# Swaps in a nanobody against a DUF3293 domain-containing protein

The target was a DUF3293 domain-containing protein from a Planctomycetota bacterium.

Target sequence: MNSELFEAYKNTTYRVYLTHGEIDIKIGIMNLLLHELLLSNNSESWAFVTACNPYSVMQDAGVNTLLNTQLEDYLSGKQYLFFKGMGVGDDDSWEAEASLMVLDIRKEDAVKLGKQFKQNAIVVGVIGNSPELIDCLNE

Starting nanobody, numbered sequentially along its chain: EVQLVESGGGLVQAGESLRLSCAASGSTSSILLWGWYRQPPGKQREGVAAILGSGQPLYAESVKGRFAISKANAKNTVYLQMNSLRPEDTAVYYCKVVTSSSTYWGQGTQVTVSS

All structures and binding effects here were computed, so experiments might show something different.

## Trial 1: leucine 33 to phenylalanine, leucine 52 to lysine, leucine 58 to proline, valine 98 to isoleucine

These binder swaps brought a large predicted loss against the starting design. In the binder's CDR2 loop, Leu58 had packed against target Met30, His35 and Gly128, while Leu33 in CDR1 had rested on target Leu39. The variant had no reliable pose. Proline may have disturbed the backbone, but no swap was tested alone.

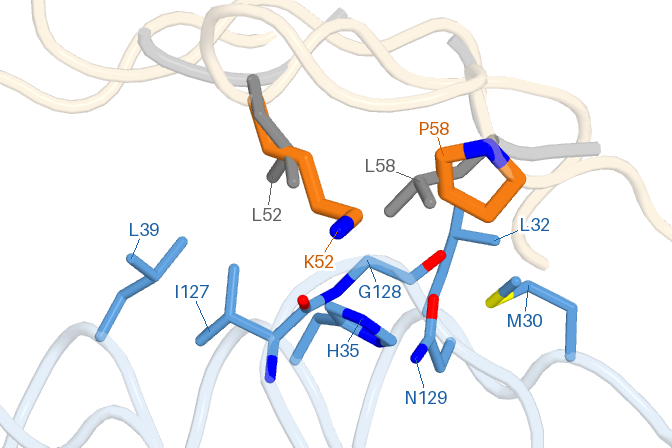
Leucine 58 to proline and leucine 52 to lysine, overlaid on the earlier pose, with old side chains gray, new ones orange, and target residues, including Met30, His35 and Gly128, blue. Here and below, any dashes link polar atoms that lie close in one sampled model; the text counts only contacts that most of the models share.

## Trial 2: leucine 33 to tyrosine, glutamine 56 to threonine

This variant was predicted to bind far more weakly than the start. Binder Gln56 had hydrogen-bonded to the backbone of target Gly128. Threonine may have been too short for that bond, or tyrosine too bulky beside target Leu39; no dependable pose settled the question.

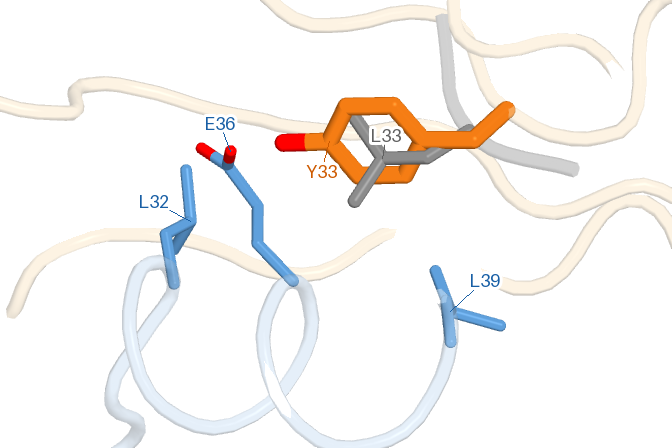
Leucine 33 to tyrosine on the earlier pose, near target Leu32, Glu36 and Leu39.

## Trial 3: leucine 52 to tryptophan, glutamine 56 to tyrosine

By the score, the pair was far inferior to the start. Binder Leu52 had only grazed target His35, Leu39, Ile127 and Gly128. The variant could not be placed reliably, perhaps because the rings crowded this patch or because the hydrogen-bonding amide of binder Gln56 was gone.

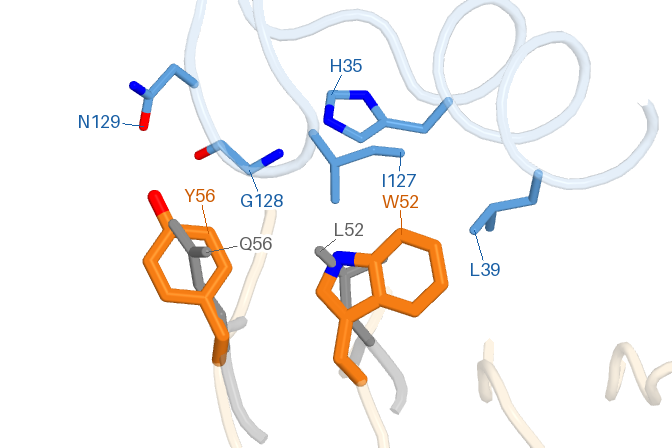
Leucine 52 to tryptophan and glutamine 56 to tyrosine on the earlier pose, near target His35 and Gly128.

## Trial 4: leucine 32 to phenylalanine, leucine 52 to phenylalanine, leucine 58 to tyrosine, tyrosine 59 to arginine

A large predicted loss followed. Binder Leu32 had leaned on target Leu39, and binder Tyr59 had brushed target Met30. Three new rings may have been hard to accommodate together, although their contacts remained uncertain.

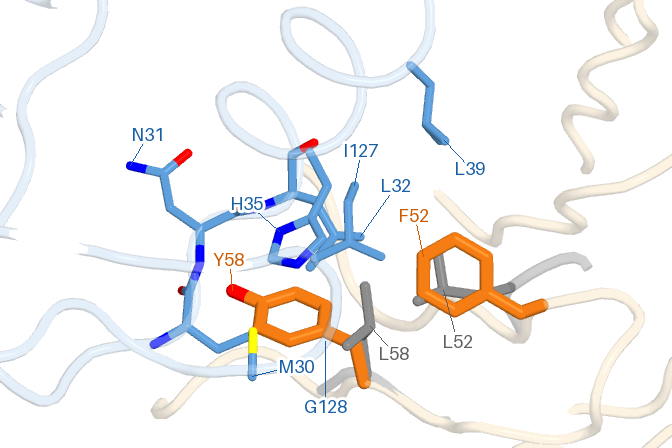
Leucine 58 to tyrosine and leucine 52 to phenylalanine on the earlier pose, near target Met30 and His35.

## Trial 5: leucine 33 to isoleucine, lysine 96 to histidine

The nanobody was predicted to bind much more weakly than the start. In its CDR3 loop, Lys96 had formed a salt bridge with target Glu36. Histidine, shorter and mostly neutral, was probably a poor substitute, but the pose was unresolved and isoleucine could also have contributed.

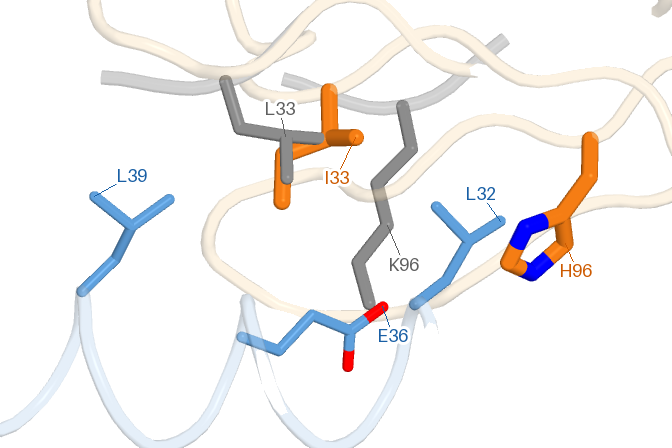
Leucine 33 to isoleucine and lysine 96 to histidine, with target Glu36 and Leu39.

## Trial 6: tyrosine 59 to asparagine, lysine 96 to arginine

Predicted binding was essentially unchanged, and the start remained the best design so far. Binder Arg96 kept the salt bridge to target Glu36, suggesting that either long, positive side chain could serve. Binder Asn59, like the tyrosine before it, only skimmed target Met30.

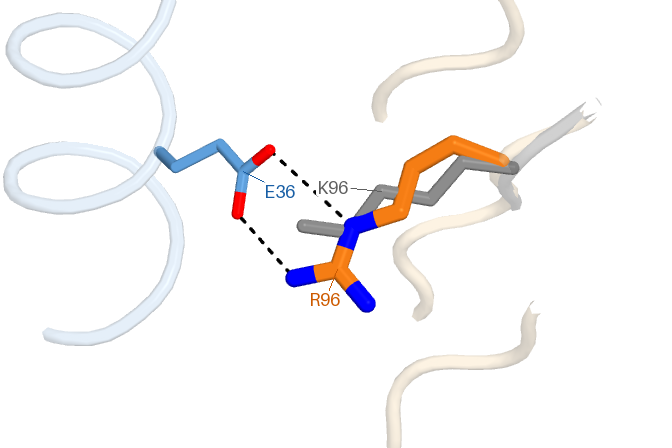
Lysine 96 to arginine, with target Glu36.

## Trial 7: leucine 32 to arginine, glycine 53 to serine, serine 54 to asparagine, glutamine 56 to asparagine

This combination was far inferior by the score. Binder Gly53 and Ser54 had made no lasting contacts, whereas binder Leu32 and Gln56 had engaged target Leu39 and Gly128, respectively. Shortening the glutamine may have broken its hydrogen bond, but no trustworthy pose emerged.

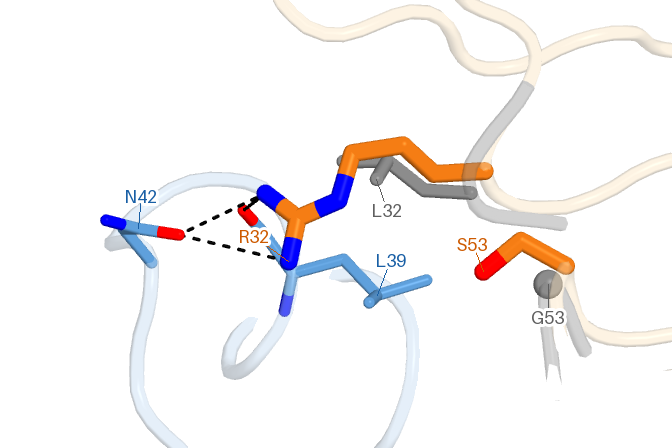
Leucine 32 to arginine and glycine 53 to serine, with target Leu39 and Asn42.

## Trial 8: glutamine 56 to arginine, leucine 58 to valine

The predicted loss was large. Both original binder residues had lain against target Gly128, and their replacements could not be positioned with confidence. Arginine may have missed glutamine's hydrogen-bond geometry, while the smaller valine may have left a gap near target Met30 and His35.

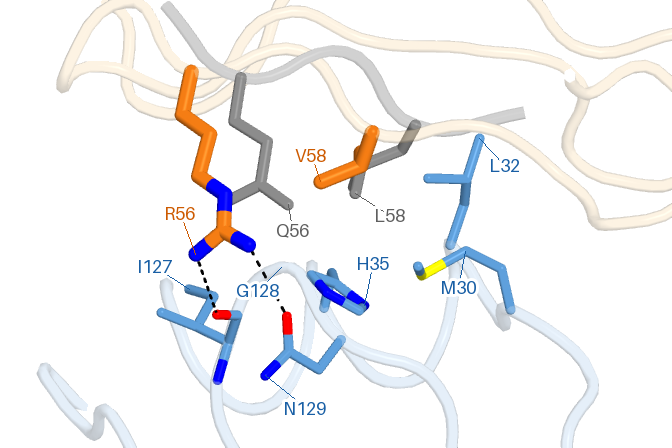
Leucine 58 to valine and glutamine 56 to arginine, with target Met30, His35 and Gly128.

## Trial 9: leucine 33 to alanine, alanine 50 to glutamine, lysine 96 to asparagine, valine 98 to tyrosine

The variant was predicted to bind far more weakly, so the start was retained. The swaps removed the charge facing target Glu36, trimmed the side chain on target Leu39, and enlarged the one against target Leu32. Without a credible pose, any of these remained a possible cause.

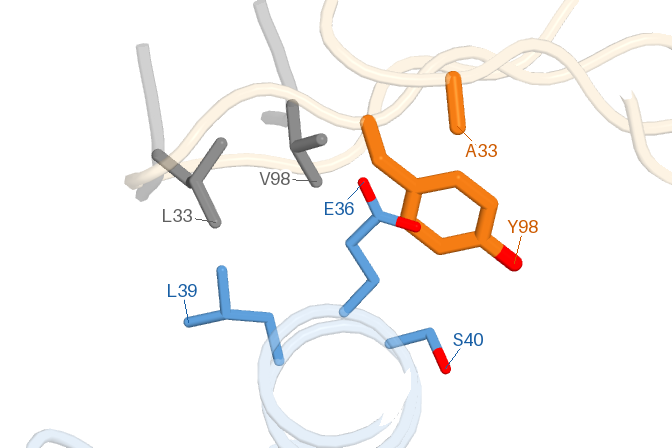
Valine 98 to tyrosine and leucine 33 to alanine, with target Glu36, Leu39 and Ser40.

## Trial 10: leucine 32 to arginine, serine 54 to glutamine, leucine 58 to tryptophan, valine 98 to methionine

Together these gave a large predicted gain, and all four were carried forward as the best design so far. The pose shifted. Binder Arg32 still packed against target Leu39, adding a salt bridge to Glu44 and a backbone hydrogen bond to His35. Arginine's long carbon stem and charged tip plausibly suited a hydrophobic spot beside an acid.

Binder Trp58 covered target Met30 and Leu32, where leucine had met Met30, His35 and Gly128. Binder Met98 settled against target Glu36 and Leu39, whereas valine had scarcely reached Glu36. Binder Gln54 only grazed target Gly128. The binder's unchanged Leu33 and Leu52 gained packing on target His35 and Met30, respectively. No single swap could take the credit, and the same arginine had been part of the loss in trial 7.

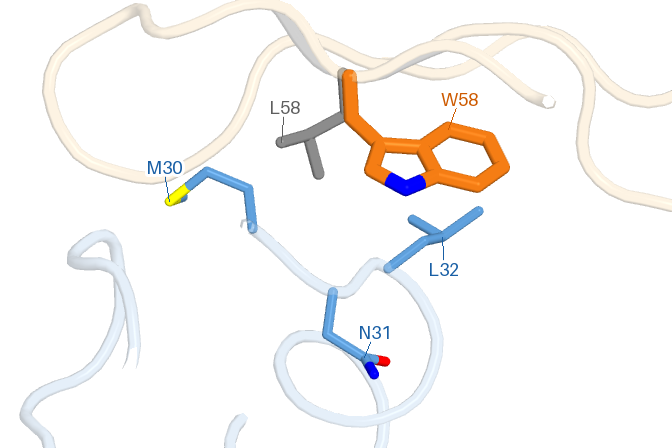
Leucine 58 to tryptophan, with the old binder overlaid on the new pose, near target Met30, Asn31 and Leu32.

## Trial 11: leucine 33 to histidine, glutamine 56 to aspartate

By the score, this pair was inferior to the trial 10 design. Binder His33 kept leucine's packing on target His35 and Leu39, reached Glu36, and hydrogen-bonded to His35. Binder Asp56, however, lost the bond to the backbone of target Gly128. That loss, or the cost of burying a polar histidine, may have outweighed the added contacts.

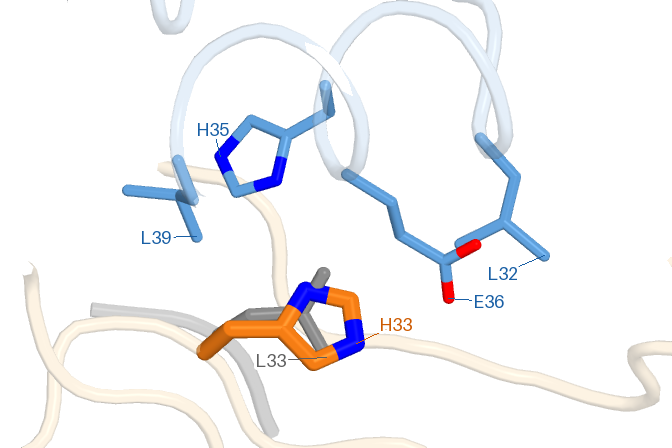
Leucine 33 to histidine, with target His35, Glu36 and Leu39.

## Trial 12: glycine 53 to serine, serine 102 to glycine

This variant was predicted to bind more tightly and became the best design so far, keeping both swaps. Binder Gly53 had hardly touched target His35, but serine hydrogen-bonded to it through both backbone and side chain. Binder Gln54 and Gln56 also gained packing against target Gly128. Binder position 102 made no steady contact before or after, so Ser53 was the likelier contributor, though it was not isolated.

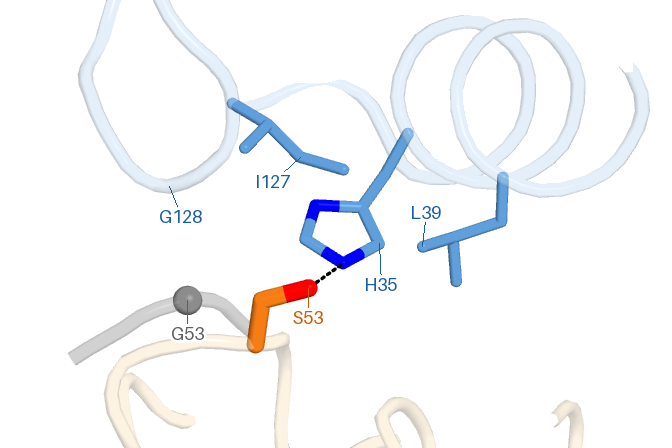
Glycine 53 to serine, with target His35, Ile127 and Gly128.

## Trial 13: arginine 32 to leucine, leucine 33 to methionine

Against the trial 12 design, the result was a large predicted loss. Restoring binder Leu32 removed the charge that had paired with target Glu44, while methionine replaced a leucine resting on target His35 and Leu39. Either could have mattered, and the new pose was uncertain.

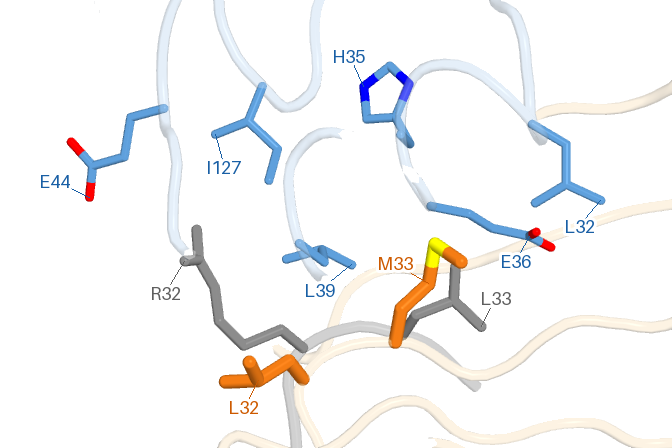
Leucine 33 to methionine and arginine 32 to leucine, with target His35, Leu39 and Glu44.

## Trial 14: arginine 32 to histidine, leucine 52 to histidine, serine 53 to leucine, serine 100 to aspartate

The score placed this variant far inferior to the best design so far. It lacked the arginine facing target Glu44, along with the leucine and serine hydroxyl that had engaged target His35. Those changes plausibly hurt, but no firm pose showed the new contacts.

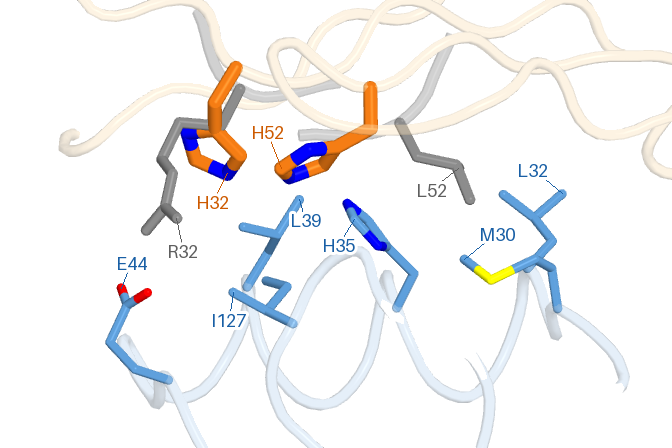
Arginine 32 to histidine and leucine 52 to histidine on the earlier pose, near target His35 and Glu44.

## Trial 15: arginine 32 to phenylalanine, leucine 33 to phenylalanine, leucine 52 to tyrosine, serine 100 to valine

With these swaps, the nanobody was predicted to bind far more weakly. Binder Ser100 had only brushed target Asn42, so crowding around target His35 and Leu39, or losing the salt bridge to Glu44, seemed likelier causes. The variant's placement was too doubtful to tell.

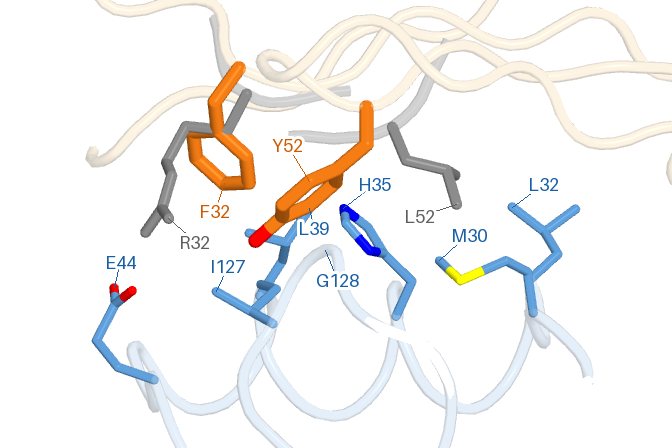
Leucine 52 to tyrosine and arginine 32 to phenylalanine on the earlier pose, near target His35, Leu39 and Glu44.

## The final design and what the predictions favored

The trial 12 design was best overall, far superior to the start by the score, with a confidently predicted interface.

Final sequence: EVQLVESGGGLVQAGESLRLSCAASGSTSSIRLWGWYRQPPGKQREGVAAILSQGQPWYAESVKGRFAISKANAKNTVYLQMNSLRPEDTAVYYCKVMTSSGTYWGQGTQVTVSS

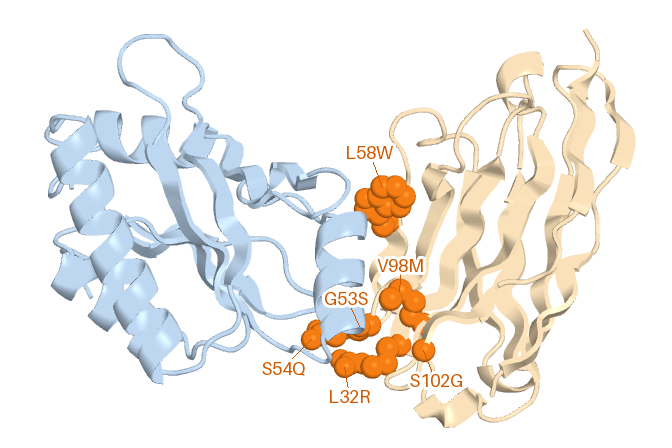
The final complex, with the target pale blue, the binder pale orange, and side chains differing from the start as orange spheres.

The predictions favored hydrophobic packing on and beside the target's helix. Binder Leu33 and Leu52 lay against target His35, binder Leu33 and Met98 against target Leu39, and binder Trp58 against target Met30 and Leu32. Framework Tyr37, never swapped, packed on target Leu32 and hydrogen-bonded to Glu36.

They also favored long, positive binder side chains opposite the target's acids: arginine at 32 for Glu44, and lysine or arginine at 96 for Glu36. Neutral hydrogen-bonding residues suited CDR2, with Ser53 engaging target His35, and Gln54 and Gln56 reaching the backbones of target Ile127 and Gly128.

The changes to avoid, all tested only in combinations, were replacing binder Leu33, Leu52 or Gln56 and removing the positive charge at binder position 32 or 96.